The target is an AraC-type arabinose-binding/dimerisation domain-containing protein from bacteria: MAKFEEVKNGVIFPVGEKNEAYAHFFIGQSYLKNLVADPKIDVGVGNVTFEPGCRNNWHIHHDGFQLLLVTGGEGWYQEEGKAAQFLTGGNVIIIHDGVKHWHGAAKNSWFEHLAITAGIPEWLEPVSDELYNQLQK

The starting binder is a nanobody, numbered sequentially rather than by an antibody scheme: QVQLQESGGGLVQAGGSLRLSCAASERGLLILVMGWYRQAPGKEREFVATILLNGRTHYADSVKGRFTISRDNAKNTVYLQMNSLKPEDTAVYYCAAIVKEGGRESDYWGQGTQVTVSS

In silico complex, binder last:
Amino acid sequence: MAKFEEVKNGVIFPVGEKNEAYAHFFIGQSYLKNLVADPKIDVGVGNVTFEPGCRNNWHIHHDGFQLLLVTGGEGWYQEEGKAAQFLTGGNVIIIHDGVKHWHGAAKNSWFEHLAITAGIPEWLEPVSDELYNQLQK
Amino acid sequence: QVQLQESGGGLVQAGGSLRLSCAASERGLLILVMGWYRQAPGKEREFVATILLNGRTHYADSVKGRFTISRDNAKNTVYLQMNSLKPEDTAVYYCAAIVKEGGRESDYWGQGTQVTVSS
């Protein structure tokens, strides 16, 4: 299990800055580095790093998709109505148009993934401590 | 480049009200999220309120029931109505926006406007 201190300087891509503008859509502290700045590219590519226990709210990508390419640590992904999936480096998650989901770090581990995103996000409710604390590998 | 300009700050007595405004410099932007943050001296900047493109709002617990956020999408402007102000609301208030630019979601911040609430 890699600790945050061991990977906080970035594994492959830079960790970037505290995700302040998006912080309301997360419980806990995350970091974001946008990797693609060209406005003609209709896909967003970012490196997202989550401190232990950090997770985003439930959300949906409309008229698009999101790909998560896990680069390190331990985390969770869950779609509405399904069991959560435990994630480690090398896992790839395909999030289809209209799917309500969340993802984030495991309780005792940092988590880092690339996000490749298209479409318009709809941010919804936080992932409750009750749901989150019941997760087991 | 998008610029955000806050206005409406000032000095007010406790229990009073202020209305903050923030306008984006360009028209035709797709602004996914607009919001207000504040920073008191010696503290980290903290979330106050956001409003999404679809009108959904979110508030910090410390301001619920006292502050109301609204937006005018045609003018790319966000407002914060602050009622029942308390000395602990004293801070520089920053406007922020998340703008969709191609596939990228970019954040922009204003320069801030001072709100001072006297006891």
């Amino acid at each position: 299990m890699a600790k945050f201190e061991e990977v906080k300087n970035g594994v492959i891509f830079p960790v970037g800055e505290k995700n302040e503008a998006y912080a309301h859509f997360f419980i806990g502290q995350s970091y974001l580095k946008n990797l693609v700045a060209d406005p003609k590219i209709d896909v967003g590519v970012g490196n997202v790093t989550f401190e232990p226990g950090c997770r985003n709210n439930w959300h949906i990508h409309h008229d698009g998709f999101q790909l998560l390419l896990v680069t390190g640590g331990e985390g969770w992904y869950q779609e509405e109505g399904k069991a959560a999936q435990f994630l480690t480096g090398g896992n790839v998650i395909i999030i289809h148009d209209g799917v309500k989901h969340w993802h984030g770090a495991a309780k005792n581990s940092w988590f880092e993934h690339l996000a490749i995103t298209a479409g318009i996000p709809e941010w919804l409710e936080p992932v409750s401590d009750e749901l989150y604390n019941q997760l087991q590998k | 480049q998008v610029q955000l300009q806050e206005s409406g700050g000032g000095l007010v007595q406790a229990g009073g009200s202020l209305r903050l405004s923030c306008a984006a410099s360009e028209r035709g932007l797709l602004i996914l999220v607009m919001g207000w943050y504040r920073q008191a001296p010696g503290k980290e900047r903290e979330f106050v309120a956001t409003i999404l493109l679809n009108g959904r709002t979110h508030y910090a617990d410390s301001v619920k029931g006292r502050f109301t956020i609204s937006r005018d999408n045609a003018k790319n402007t966000v407002y914060l109505q602050m009622n029942s102000l308390k000395p602990e609301d004293t801070a520089v208030y920053y406007c922020a926006a998340i703008v969709k630019e191609g596939g990228r979601e970019s954040d922009y911040w204003g320069q801030g406007t001072q709100v001072t609430v006297s006891s």

The site spans target A21, Y22, H24 and F25 in and beside a helix, the stretch from N34 to G44, and a strand bearing I120, P121 and W123. All structures and outcomes here come from a prediction model rather than measurement, and real binding may differ.

The first mutant combines E105H and D107E in CDR3. Binder E105 hydrogen-bonds to target Y22 and rests on P121, while binder D107 lies against target A21. Predicted binding is much weaker. The nanobody adopts a different pose, in which H105 keeps only target P121 and E107 meets target Y22 and F25. The lost hydrogen bonds may be responsible, though the two changes are not separated.

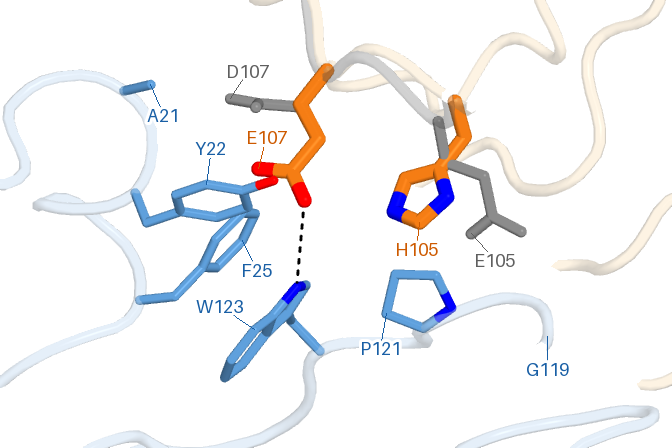
E105H and D107E near target A21, Y22, F25 and P121, with the old binder laid onto the new pose, old side chains gray, new ones orange and target residues blue. Each close-up shows one of several predicted models, with close polar atoms joined by dashes; the text goes by what most predictions agree on, which may be fewer bonds.

H58D in CDR2 and R104A in CDR3 replace a histidine that contacts target H24 and an arginine that lies on target N34 and A37. Predicted binding is stronger, and both changes are carried forward. D58 adds a hydrogen bond to target H24, and A104 keeps target A37. A carboxylate plausibly suits the imidazole, but shedding a long, flexible arginine could also help.

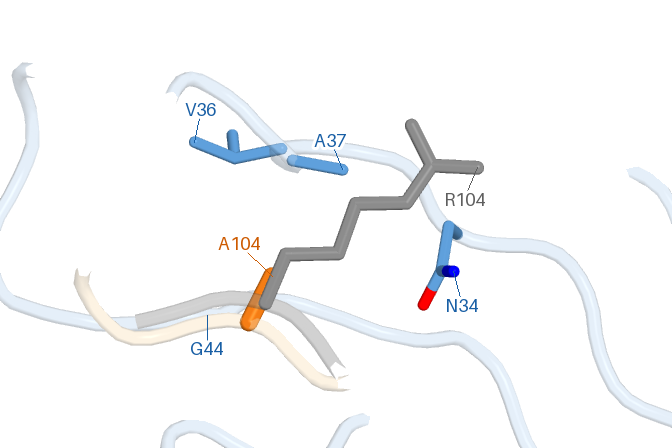
R104A beside target N34, V36, A37 and G44.

T50M changes a CDR2 threonine that only grazes target H24 and F25. With stronger predicted binding, this mutant becomes the best design so far. M50 lies against both rings, while binder L52 loses its contact with target F25. The longer nonpolar side chain probably fills space that threonine leaves open.

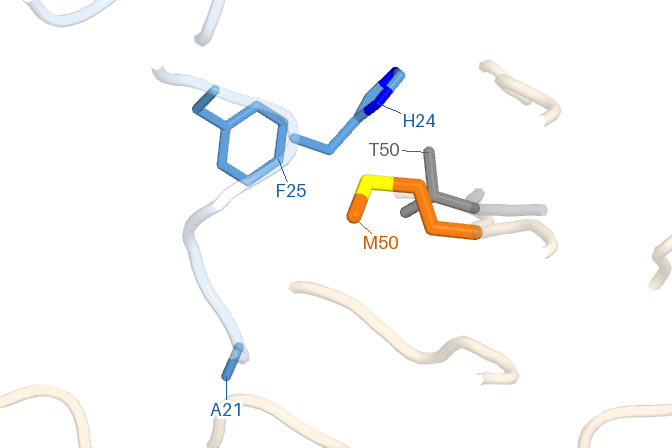
T50M beside target A21, H24 and F25.

R56E and I98P come next. Binder R56 hydrogen-bonds to the backbone of target W123, and I98 in CDR3 sits on target A21 and Y22. Predicted binding weakens sharply, and the nanobody cannot be placed reliably. Glutamate cannot donate arginine's hydrogen bond, and proline may distort the base of CDR3; either could suffice.

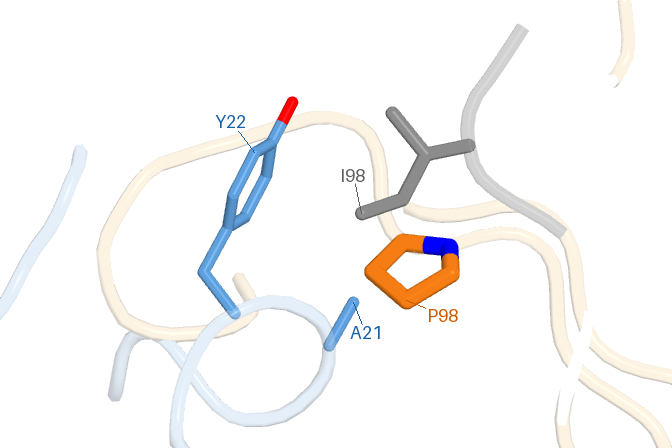
I98P laid onto the earlier design's pose, near target A21 and Y22.

D58Q alters the binder aspartate against target H24, and K100S a CDR3 lysine that bonds to the backbone of target G119 and lies along I120. The pair gives much weaker predicted binding, with no dependable pose. Serine is probably too short for either lysine contact, although losing the charge at binder position 58 may contribute.

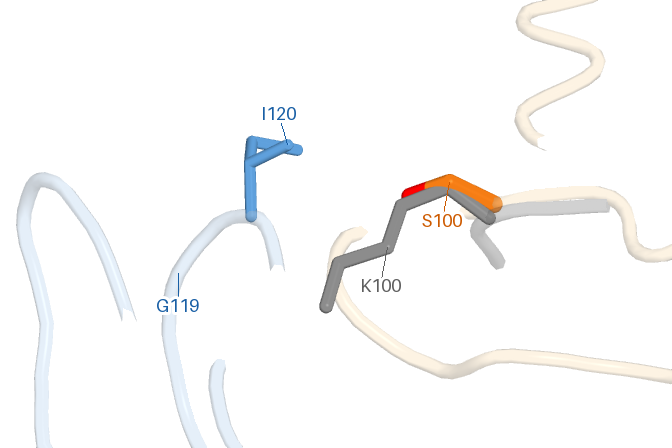
K100S laid onto the earlier design's pose, near target G119 and I120.

V33I enlarges a CDR1 valine touching target F25, while M50T removes the methionine on target H24 and F25. Predicted binding is about the same, and neither change is kept. I33 still meets target F25, T50 scarcely reaches the rings, and binder L52 returns to F25. Given methionine's earlier benefit, the larger isoleucine may be compensating for its removal.

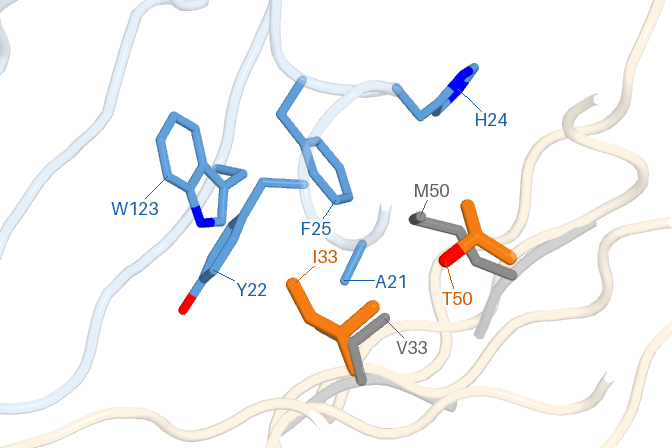
M50T and V33I around target Y22, H24 and F25.

V33I, at the same contact with target F25, is now paired with S106Y, at a CDR3 serine that just brushes target N34 and A37. There is little difference in predicted binding. I33 keeps its contact, and Y106 rests on target A37 and bonds to its backbone. These added contacts bring no evident benefit, and the mutant is set aside.

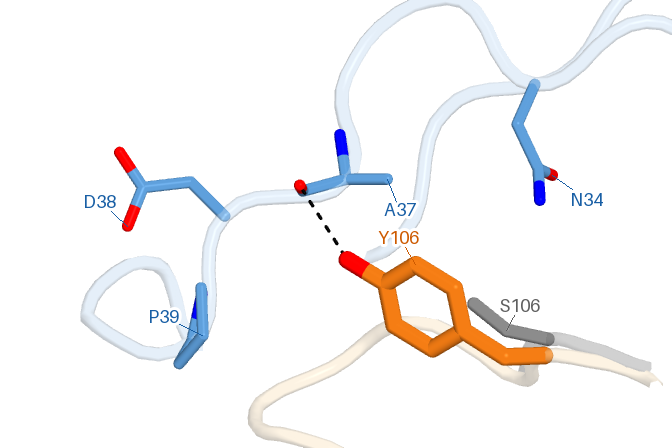
S106Y beside target N34, A37, D38 and P39.

In CDR3, E101R replaces a glutamate at the fringe of target D38 and P39, and A104S an alanine on target A37. Predicted binding holds level, so the best design so far stands. R101 reaches target P39 and S104 stays on target A37, but binder E105 loses a backbone hydrogen bond to target N34. Small gains and losses may cancel.

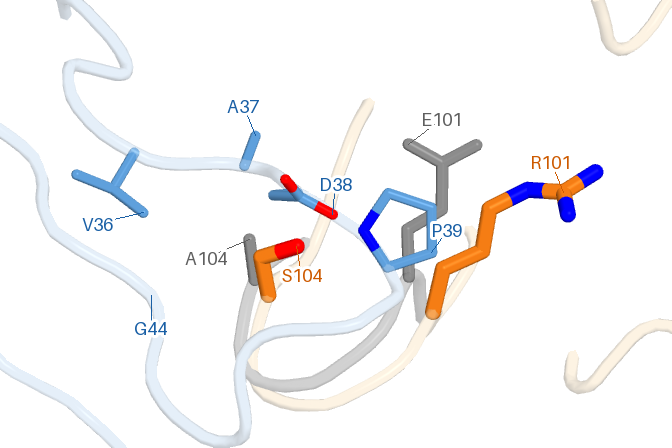
A104S and E101R near target A37, D38 and P39.

I98L exchanges the binder isoleucine on target A21 and Y22 for its isomer. This weakens predicted binding. L98 touches the same two residues, and binder E105 even gains packing against target Y22, so the contacts do not explain the loss. Isoleucine's branching near the backbone may fit or support the loop better.

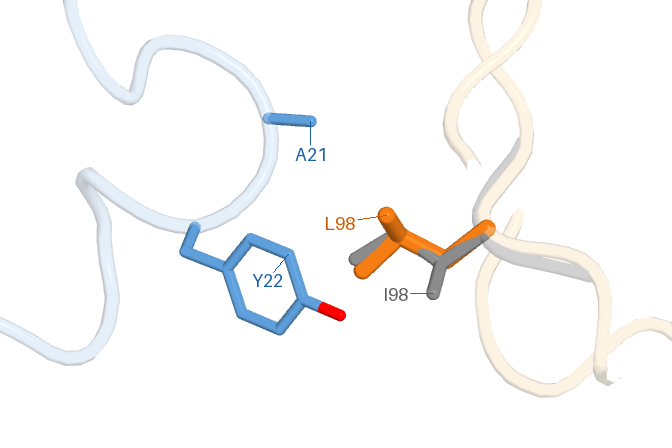
I98L against target A21 and Y22.

E105D and D107Q are tested together. Binder E105 hydrogen-bonds to target Y22, has a backbone bond to N34 and touches P121; binder D107 contacts target A21. Predicted binding is essentially unchanged, and the pair is not adopted. D105 keeps both bonds and packs against target Y22 instead of P121. Q107 adds bonds to target N19 and the A21 backbone, while binder R45 loses packing against target E20. A shorter acid appears adequate at position 105.

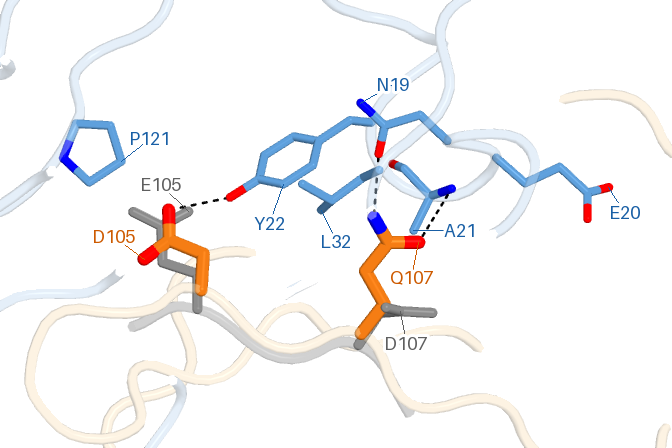
E105D and D107Q near target N19, E20, A21, Y22 and P121.

D107A trims the binder aspartate lying on target A21. The mutant is predicted to bind about as well as the best design so far, which retains D107. A107 hardly reaches target A21, suggesting that this contact contributes little.

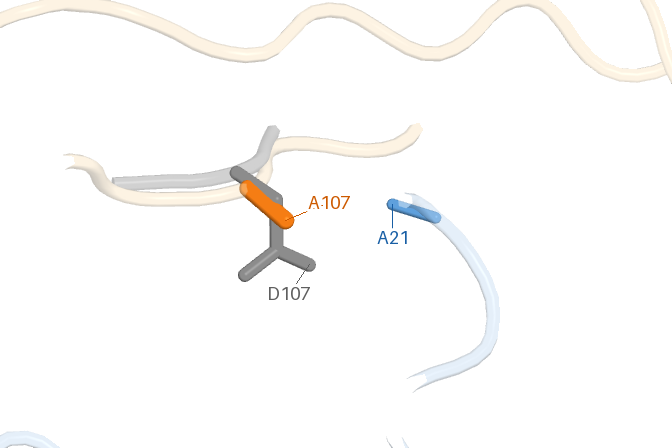
D107A beside target A21.

I98W puts tryptophan in place of the binder isoleucine on target A21 and Y22. Much weaker predicted binding follows, and no pose is convincing. The indole is probably too large for a position where even leucine is unfavorable.

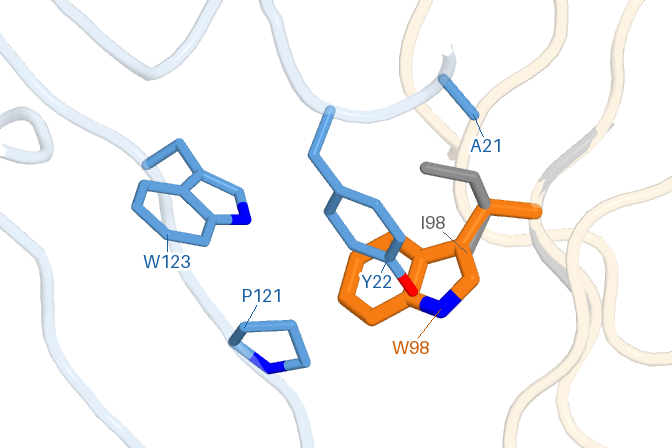
I98W laid onto the earlier design's pose, near target A21, Y22, P121 and W123.

L32V shortens a CDR1 leucine on target I120 and P121, and G103T adds a side chain where the CDR3 backbone bonds to the backbones of target I41 and G44. Predicted binding is far weaker, and the placement becomes uncertain. Threonine may obstruct the close backbone pairing, or valine may fall short of the nonpolar patch.

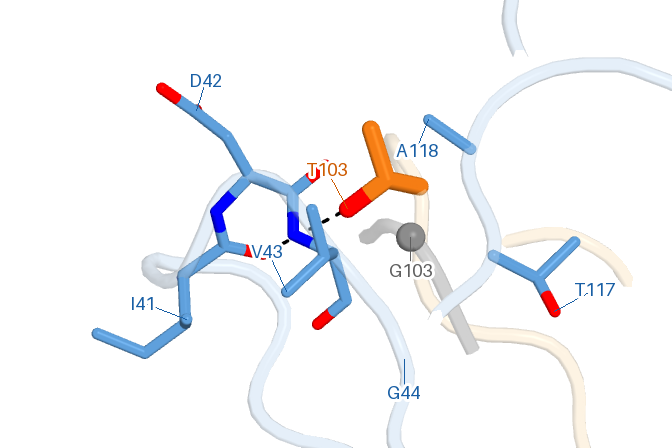
G103T near target I41, D42, V43 and G44.

V33K and E101Y change the binder valine on target F25 and the glutamate skirting target D38 and P39. The result is far weaker predicted binding without a reliable pose. Burying lysine's charge beside a phenyl ring is a likely cause, though the tyrosine cannot be excluded.

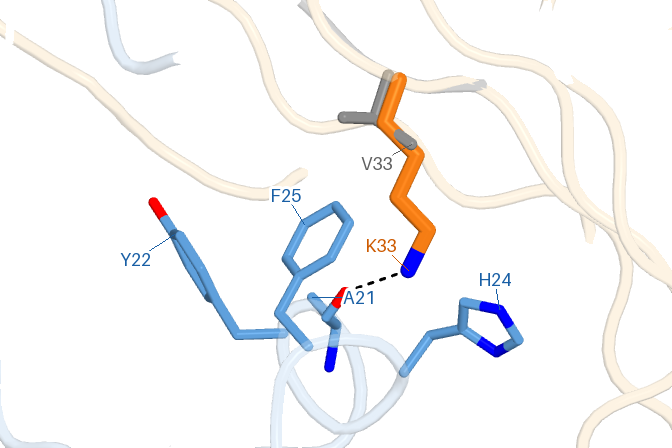
V33K near target A21, Y22, H24 and F25.

D58S replaces the binder aspartate on target H24, and G102S a CDR3 glycine in marginal contact with target D38, P39 and I41. Predicted binding is much weaker. Yet S58 touches and hydrogen-bonds to target H24, and S102 bonds to target D42 and the backbones of P39 and I41. The contacts do not account for the loss; the loop may need glycine's conformational freedom, or position 58 its charge.

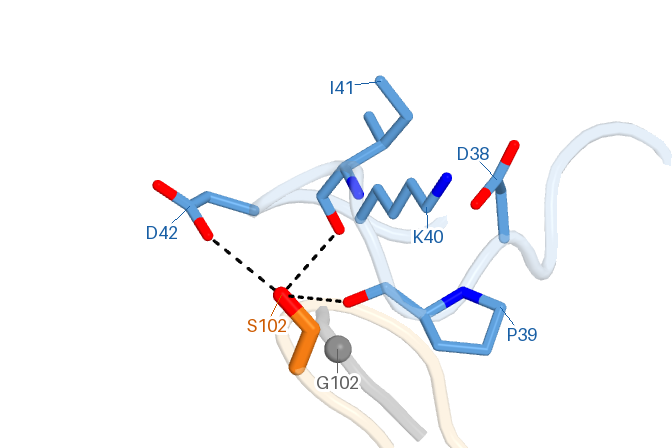
G102S near target D38, P39, I41 and D42.

M34W in CDR1 and T57I in CDR2 alter residues with no consistent target contact. Predicted binding is stronger, and both changes are kept. Neither new side chain steadily touches the target, but binder L52 regains target F25. The benefit may be indirect, through loop positioning, and cannot be assigned to either change.

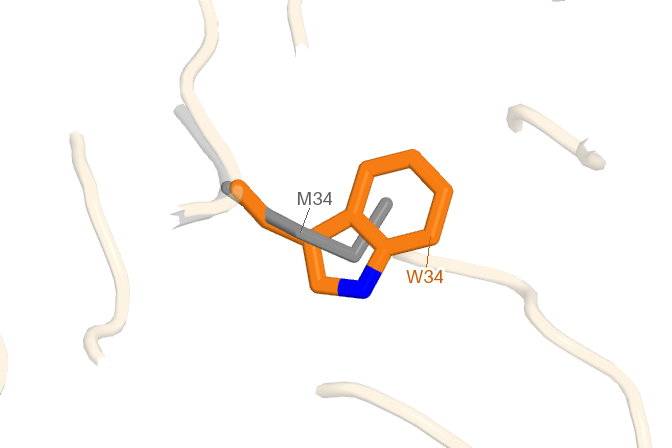
M34W, with no target residue close enough to be drawn.

The best design overall carries M34W, T50M, T57I, H58D and R104A, and its predicted binding is much stronger than that of the start, with a confidently modelled interface.

Its sequence is: QVQLQESGGGLVQAGGSLRLSCAASERGLLILVWGWYRQAPGKEREFVAMILLNGRIDYADSVKGRFTISRDNAKNTVYLQMNSLKPEDTAVYYCAAIVKEGGAESDYWGQGTQVTVSS

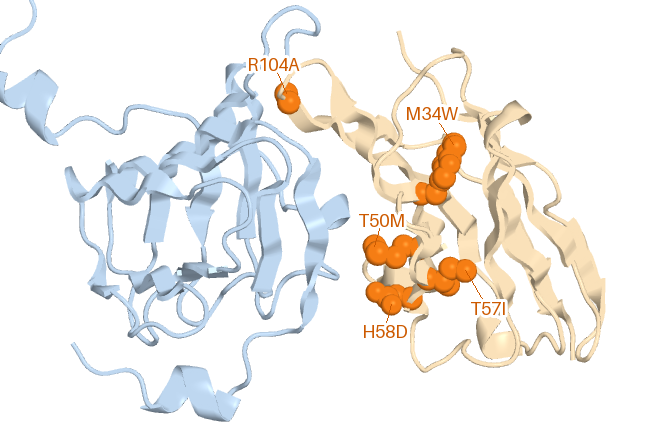
The final complex, with the target pale blue, the binder pale orange and side chains that differ from the start as orange spheres.

The predictions favor nonpolar cover for target H24 and F25 from binder V33, F47, M50 and L52, with aspartate at position 58 beside H24. Target A21 and Y22 are best served by isoleucine at binder position 98, with an acid at 105 bonding to Y22. Binder L32 and K100 cover the patch around target I120, while binder R56, K100 and G103 bond to the target backbone. Framework Y37, R45 and W109 meet target E20 and A21 but are untested. Binder position 104 does well with a small side chain, 106 and 107 tolerate some variation, and W34 with I57 is favored away from the contact surface.

The predictions argue against leucine or tryptophan at binder position 98. Less certainly, because the changes come in pairs, they also disfavor proline there, a charge at 33, histidine at 105, and replacing L32, R56, D58, K100 or the glycines at 102 and 103. Extra hydrogen bonds alone do not ensure stronger predicted binding.